Antibody design against mouse lymphocyte antigen 6I

This site on mouse lymphocyte antigen 6I poses a mixed chemical problem. A short helix presents hydrophobic side chains beside charged ones, and the neighboring strands and loops mix polar and nonpolar groups. An antibody Fv must cover the oily surface without stranding charges away from water.

Target sequence: ERAQGLECYQCYGVPFETSCPSFTCPYPDGFCVAQEEEFIANSQRKKVKSRSCHPFCPDEIEKKFILDPNTKMNISCCQEDLCNAAVPTGG

Starting Fv: VH: QVQLVQSGAEVKKPGSSVKVSCKASGGTSNNFVIHWVRQAPGQGLEWMGGINIKSGETDYNQRFKGRVTITADESTSTAYMELSSLRSEDTAVYYCARIEYESGTGTLIAYWGQGTLVTVSS VL: DIVMTQTPLSLSVTPGQPASISCRSSQSLLYPDGKNRLHWYLQKPGQSPQLLIYFVSNRASGVPDRFSGSGSGTDFTLKISRVEAEDVGVYYCMQQVRLPFTFGQGTKLEIK

This is the structural model for those sequences.
Amino acid sequence: ERAQGLECYQCYGVPFETSCPSFTCPYPDGFCVAQEEEFIANSQRKKVKSRSCHPFCPDEIEKKFILDPNTKMNISCCQEDLCNAAVPTGG
Amino acid sequence: QVQLVQSGAEVKKPGSSVKVSCKASGGTSNNFVIHWVRQAPGQGLEWMGGINIKSGETDYNQRFKGRVTITADESTSTAYMELSSLRSEDTAVYYCARIEYESGTGTLIAYWGQGTLVTVSS
Amino acid sequence: DIVMTQTPLSLSVTPGQPASISCRSSQSLLYPDGKNRLHWYLQKPGQSPQLLIYFVSNRASGVPDRFSGSGSGTDFTLKISRVEAEDVGVYYCMQQVRLPFTFGQGTKLEIK
């Protein structure tokens, strides 16, 4: 158990090649989050990633009502330092 | 262009049920969510639940779970909200809403029905 | 549930003067997609709510530029630089970060 807060990567809507800095998650028992999103803009497929921390892990039903249902999106959560480098494959 | 038209006002007795309809027209996609929001006289807005028209998947505000049933008919792009075991506190205007995000432009658009007044009185 | 607290609940403004409405949330409205999912609605007398500002600071289509929004995390502000008679109604902030979606209590704007 750490006396300091959870360390997570942080960046929003950046190209997959972008290196994201880390920060200390301010939430007790928070989650590091890795997100990738794929959508169509101007008839072209775009992919972006986001890294963050969040006080809870969004469940699948909740995401369907919050996010655009036509956007392909993957979110994964974890609770170890810097664990949100990538969205796990196979899911 | 998108338009939401709701069924007309209703007067109901306590203990009965009401079913309000919301027909969506004018859009190009049938993959969207209809949200139900109510407003008691002189009060604020309260989210009741929603349904994805295409999949039929629902979620409800826990305050209403057990009394609210939300359904949809994808072929007519119509959502329905049924509230059972009516009480006087359920007197309110019931709205349907469709919130649409256009990711290419980063634009959010909200469409609201005209509202349906449900009056519960003995 | 995320509690949304608006202040003031009522305000009376001389035409042409500015107005400011505060909205505070019990939890951060920053969603993992990088958006603070805070929206403002205006409900004019006898009408359905209409979207005014989305994602904190973006004006909905047809909304005059005298309306602006700002804030992040848990503290948000709606400002009207010069109030006009057509601005009367009840303003609601609303969070779209966690179900159930919740609204502030509303701020009634009247012309003095």

All structures and binding changes here are computed predictions, not measurements. H: and L: mark the antibody's heavy and light chains, target residues have no prefix, and numbering is sequential along each chain. Each variant is made from and compared with the parent, the best design so far.

1. Valine goes in place of H:Asn52, which grazes Pro69, and asparagine in place of L:Asp33, which grazes Gln35 and Leu67. The predicted effect is neutral, so the parent stays. The valine rests on Phe65 and Pro69, while the asparagine makes only light contacts. Losses elsewhere, at Asp68 and Pro58, may offset the gains.

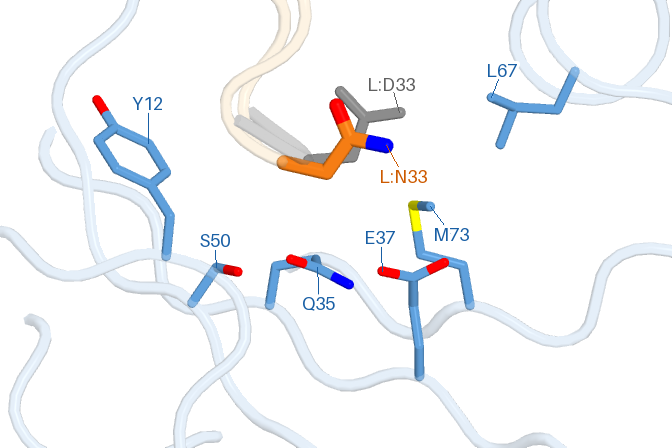
Asparagine in place of L:Asp33 near Gln35, Glu37 and Leu67, with the old side chain gray, the new one orange and target residues blue. Dashes in these pictures mark polar contacts in a single prediction; only those that persist from model to model count as bonds in the text.

2. This variant has glutamine in place of L:Leu30, which brushes His54, and isoleucine in place of L:Arg98, which lies against Phe56 and forms a salt bridge with Glu62. It is predicted to weaken binding. Isoleucine meets Phe56 and Ile61 in a shifted pose but cannot pair with Glu62, a likely cost.

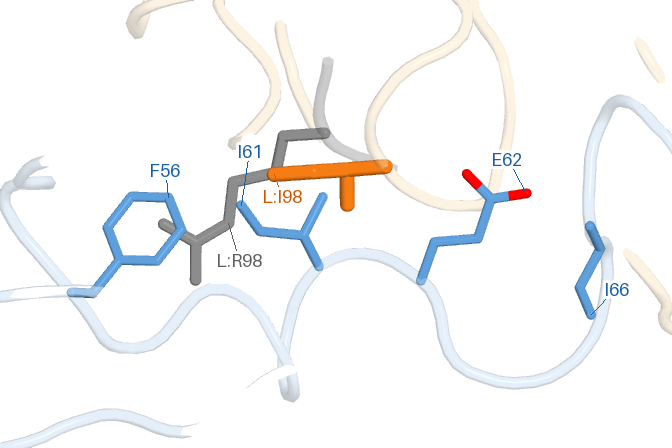
Isoleucine in place of L:Arg98, with Phe56, Ile61 and Glu62.

3. Leucine in place of L:Gln96 and tyrosine in place of L:Phe101 alter two neighbors of Ile66, the first barely in contact and the second packed against it. The predicted effect is negative. The pose shifts, the tyrosine sits against Ile61, and contacts with Pro58, Asp68 and Pro69 are lost. The rearrangement may matter more than either side chain alone.

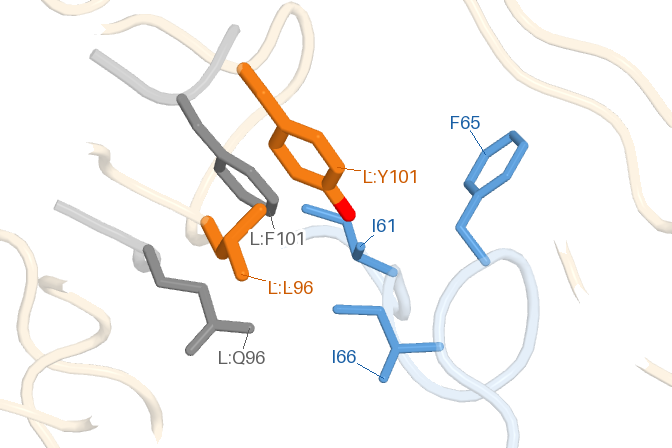
Tyrosine in place of L:Phe101 and leucine in place of L:Gln96, with Ile61, Phe65 and Ile66.

4. Phenylalanine goes in place of L:Pro32, which contacts Val33, His54 and Pro58. With it come asparagine in place of L:Asp33, lysine in place of L:Asn58 and leucine in place of L:Val97, all at positions with little or no contact. Together they are predicted to weaken binding. The phenylalanine reaches more of the strands and the leucine meets Phe56, but the pose shifts and H:Glu57 loses its salt bridge to Lys64, which may outweigh the added packing.

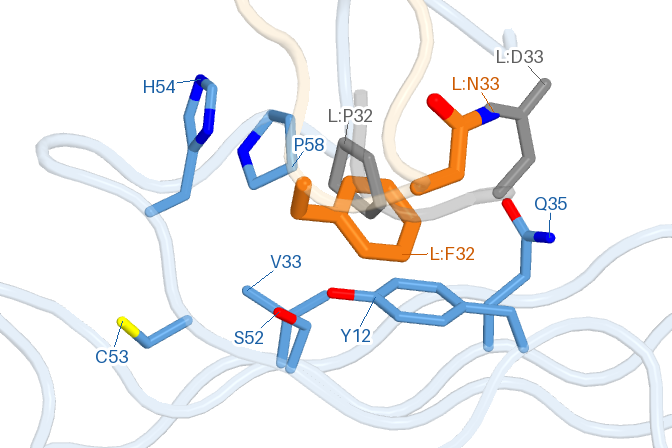
Phenylalanine in place of L:Pro32 and asparagine in place of L:Asp33, with Tyr12, Val33 and His54.

5. The replacements are serine in place of H:Asn31, tyrosine in place of H:Gly50, leucine in place of H:Ser103 and serine in place of L:Tyr31. In the parent, H:Asn31 meets Pro69, L:Tyr31 covers Pro58, Ile66 and Leu67, and the others make glancing contacts. The predicted effect is strongly negative. No reliable pose emerges, so lost aromatic packing and crowding near Phe65 are only possible explanations.

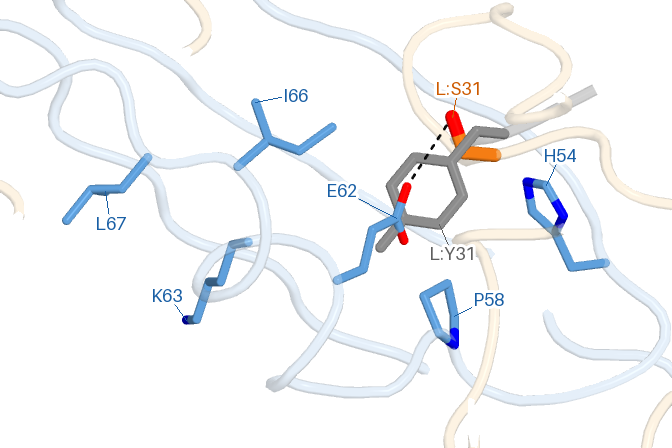
Serine in place of L:Tyr31, with Pro58, Ile66 and Leu67.

6. The heavy chain takes phenylalanine in place of H:Ser29, aspartate in place of H:Asn30, and isoleucine in place of both H:Glu102 and H:Thr105. Only H:Ser29 reaches the target, faintly, at Asn70. This set is predicted to weaken binding. None of the new residues makes a steady contact, yet the pose moves and H:Glu57 loses its bridge to Lys64, suggesting an indirect effect through loop shape.

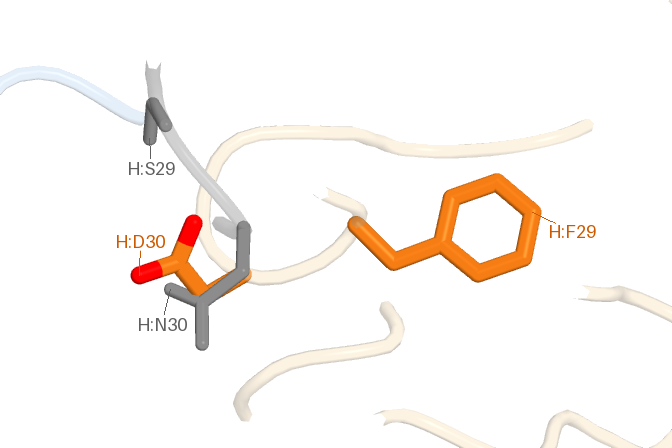
Phenylalanine in place of H:Ser29 and aspartate in place of H:Asn30, with the old binder laid onto the new pose.

7. Aspartate goes in place of both H:Asn31 and L:Tyr31, valine in place of H:His35, and glutamine in place of L:Pro32. The old heavy-chain residues touch Pro69 and, lightly, Phe65, while the light-chain pair spans Val33, His54, Pro58, Ile66 and Leu67. The variant is predicted to weaken binding greatly. It cannot be placed with confidence; polar groups plausibly suit this largely hydrophobic patch poorly.

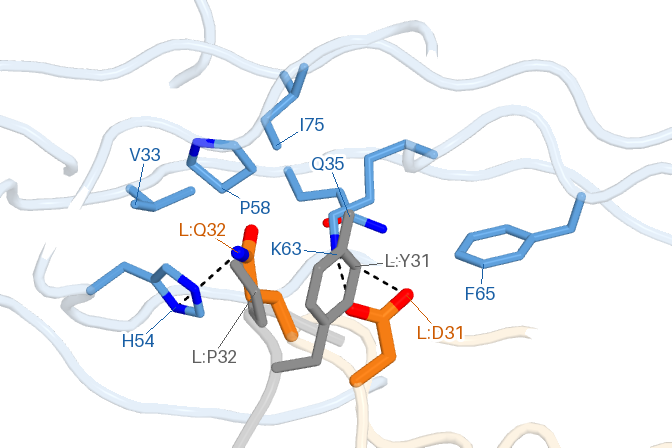
Glutamine in place of L:Pro32 and aspartate in place of L:Tyr31, with Val33, His54 and Pro58.

8. This variant has phenylalanine in place of both H:Ser103 and L:Gly34, which make little or no contact, leucine in place of L:Pro32 beside His54, and tyrosine in place of L:Arg98, the partner of Glu62. The predicted effect is large and negative. Without a dependable pose the cause is uncertain, though removing the salt bridge and adding bulk could both contribute.

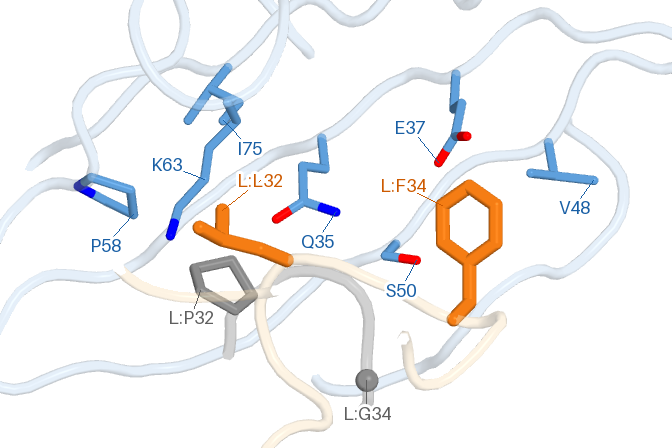
Leucine in place of L:Pro32 and phenylalanine in place of L:Gly34, with Gln35, Glu37 and Pro58.

9. The light chain takes phenylalanine in place of both L:Tyr31 and L:Pro32, leucine in place of L:Val97 and tyrosine in place of L:Phe101. The first two cover the patch around Pro58, L:Val97 skims Phe56 and Ile66, and L:Phe101 rests on Ile66. The combination is predicted to strengthen binding and becomes the parent. L:Phe32 keeps the proline's contacts and adds Gln35, Phe56 and Ile75, while L:Phe31 holds Ile66 and Leu67. L:Leu97 packs against Phe56, and L:Tyr101 hydrogen-bonds to the Phe65 backbone. Three of these replacements appear in variants 3 and 4, where the pose shifts, so the gain probably comes from adding contacts while preserving the pose. However, L:Asp33 now lies close to the like-charged Glu37.

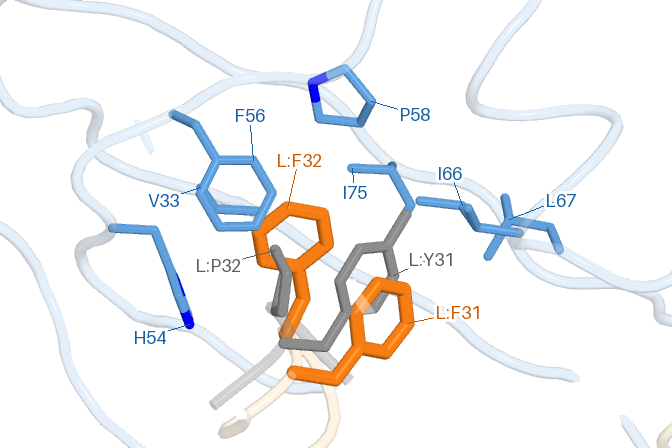
Phenylalanine in place of both L:Pro32 and L:Tyr31, with Val33, His54, Phe56 and Ile66.

10. Lysine goes in place of H:Gly50, asparagine in place of H:Ser103, and tyrosine in place of both L:Phe31 and L:Arg98. In this parent the glycine borders Phe65, the serine hydrogen-bonds to Glu37, the phenylalanine covers Ile66 and Leu67, and the arginine pairs with Glu62. The predicted effect is strongly negative. No trustworthy pose results. As in variants 5 and 8, filling the glycine's space or removing the arginine may be responsible.

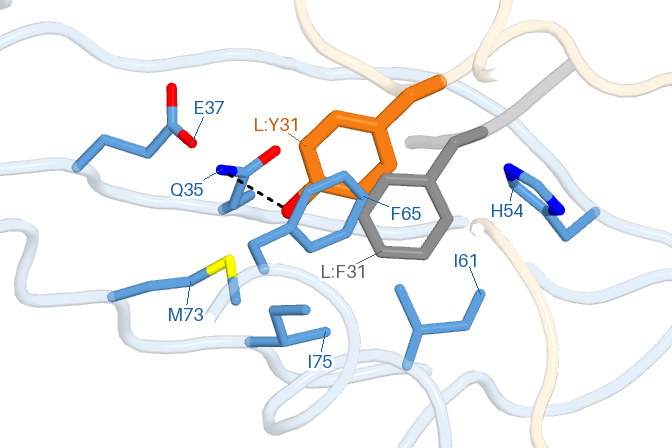
Tyrosine in place of L:Phe31, with Gln35, His54, Phe65 and Met73.

11. Isoleucine goes in place of H:Val33, which sits on Phe65 and Pro69, and aspartate in place of H:Ser55, which has no lasting contact. The predicted effect is slightly positive, and both replacements carry forward. Isoleucine keeps the same partners and may fill the space better, while the aspartate just reaches Lys64 and may add weak attraction.

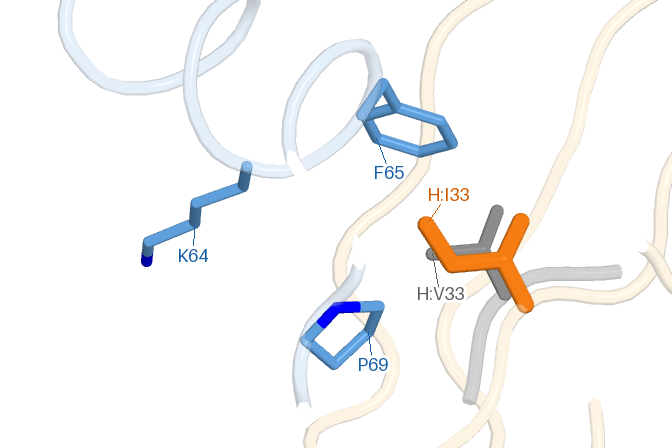
Isoleucine in place of H:Val33, with Lys64, Phe65 and Pro69.

12. This variant has asparagine in place of both H:Gly106 and L:Asp33, and methionine in place of L:Gln96. The aspartate lies near Glu37; the others lack steady contacts. It is predicted to strengthen binding slightly and becomes the parent. L:Asn33 lightly touches the strands, and L:Phe31 gains Met73. Relief of charge repulsion is a plausible reason. That would fit the absence of a gain in variants 1 and 4, whose parent lacks this close pair of acids.

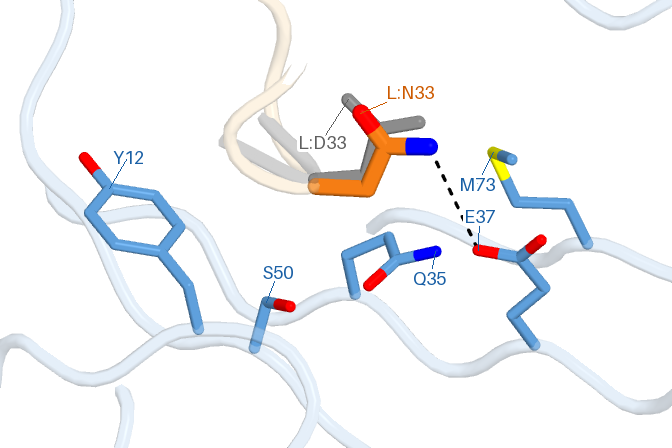
Asparagine in place of L:Asp33, with Tyr12, Gln35, Glu37 and Met73.

13. Lysine goes in place of H:Ile33, which covers Phe65 and Pro69, along with glutamate in place of H:Asp55 and valine in place of H:Thr58, both at the fringe of the helix. These are predicted to weaken binding greatly. The pose shifts, the lysine lies against Leu67, and backbone hydrogen bonds with Asp68 and Asn70 disappear. A charge is probably unwelcome between Phe65 and Pro69.

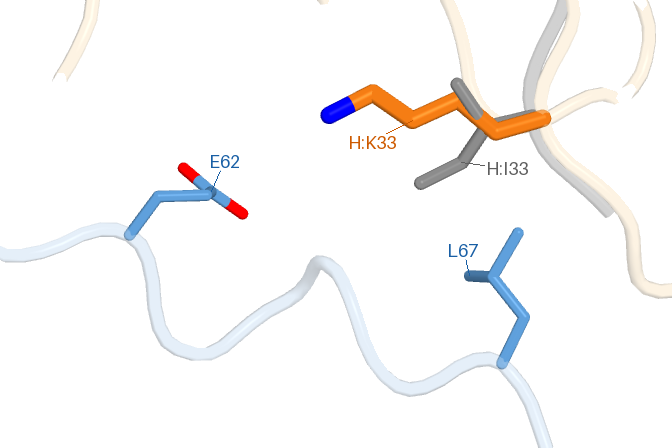
Lysine in place of H:Ile33, with Glu62 and Leu67 and the old binder laid onto the new pose.

14. The replacements are valine in place of H:Ile33, phenylalanine in place of L:Leu30 and tyrosine in place of L:Phe31. The isoleucine contacts Phe65 and Pro69, the leucine grazes Tyr12 and His54, and L:Phe31 covers Ile66, Leu67 and Met73. The predicted effect is strongly negative. The tyrosine keeps only Ile66, the valine trades Pro69 for Leu67, and the hydrogen bonds with Asp68 and Asn70 are lost. Two of the replacements merely restore starting residues, so the combination may account for the size of the drop.

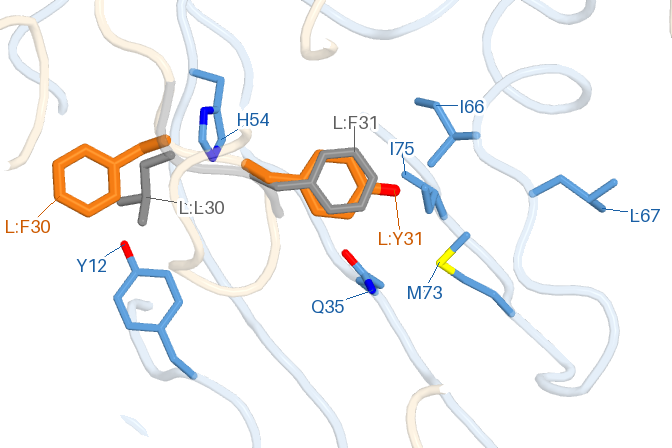
Tyrosine in place of L:Phe31 and phenylalanine in place of L:Leu30, with His54, Ile66, Leu67 and Met73.

15. Isoleucine goes in place of H:Asn31, phenylalanine in place of H:Glu57 and valine in place of H:Ser103. The asparagine has a backbone hydrogen bond to Asn70, the glutamate pairs with Lys64, and the serine skims the area around Phe39. The variant is predicted to weaken binding sharply. The valine packs against Phe39 and Thr71, but the isoleucine loses steady contact and the phenylalanine meets Lys64 without balancing its charge. Added hydrophobic contact apparently cannot repay the lost polar interactions.

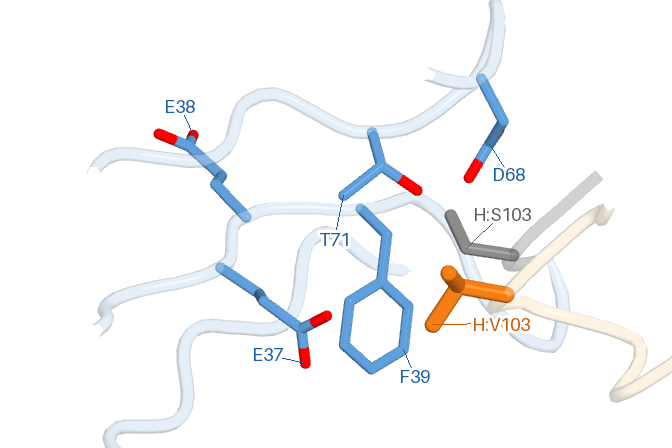
Valine in place of H:Ser103, with Glu37, Phe39 and Thr71.

The best design is variant 12, which also carries the replacements of variants 9 and 11. It is predicted to bind far more strongly than the start, with a confidently modelled interface.

Final Fv: VH: QVQLVQSGAEVKKPGSSVKVSCKASGGTSNNFIIHWVRQAPGQGLEWMGGINIKDGETDYNQRFKGRVTITADESTSTAYMELSSLRSEDTAVYYCARIEYESGTNTLIAYWGQGTLVTVSS VL: DIVMTQTPLSLSVTPGQPASISCRSSQSLLFFNGKNRLHWYLQKPGQSPQLLIYFVSNRASGVPDRFSGSGSGTDFTLKISRVEAEDVGVYYCMQMLRLPYTFGQGTKLEIK

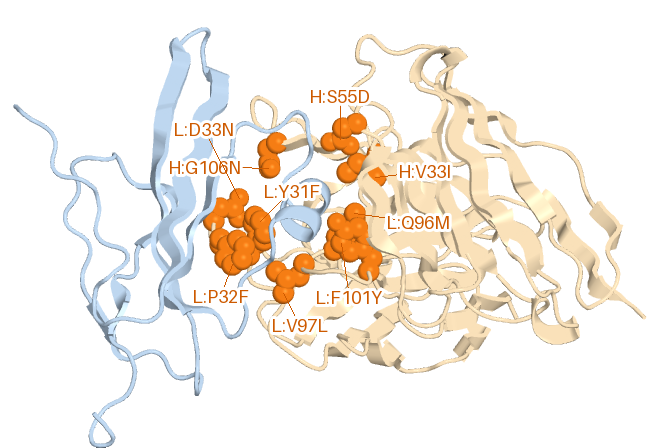
The final complex, with the target pale blue, the binder pale orange and side chains that differ from the start as orange spheres.

The predictions favor close hydrophobic packing bordered by matched charges, although no replacement is tested alone. Phenylalanines at L:31 and L:32 cover Ile66, Leu67 and the adjoining strands, and L:Leu97 covers Phe56. H:Ile33 and L:Leu99 supply aliphatic contacts to Phe65, while L:Tyr101 combines packing on Ile66 with a hydrogen bond to the helix backbone.

Around this core, the predictions favor keeping the salt bridges from L:Arg98 to Glu62 and H:Glu57 to Lys64, the backbone hydrogen bonds from H:Asn31 to Asn70 and H:Tyr101 to Asp68, and a neutral amide at L:33 beside Glu37. They disfavor combinations that put charged or small polar residues in the hydrophobic core, enlarge H:Gly50, trade a salt bridge for packing or shift the pose.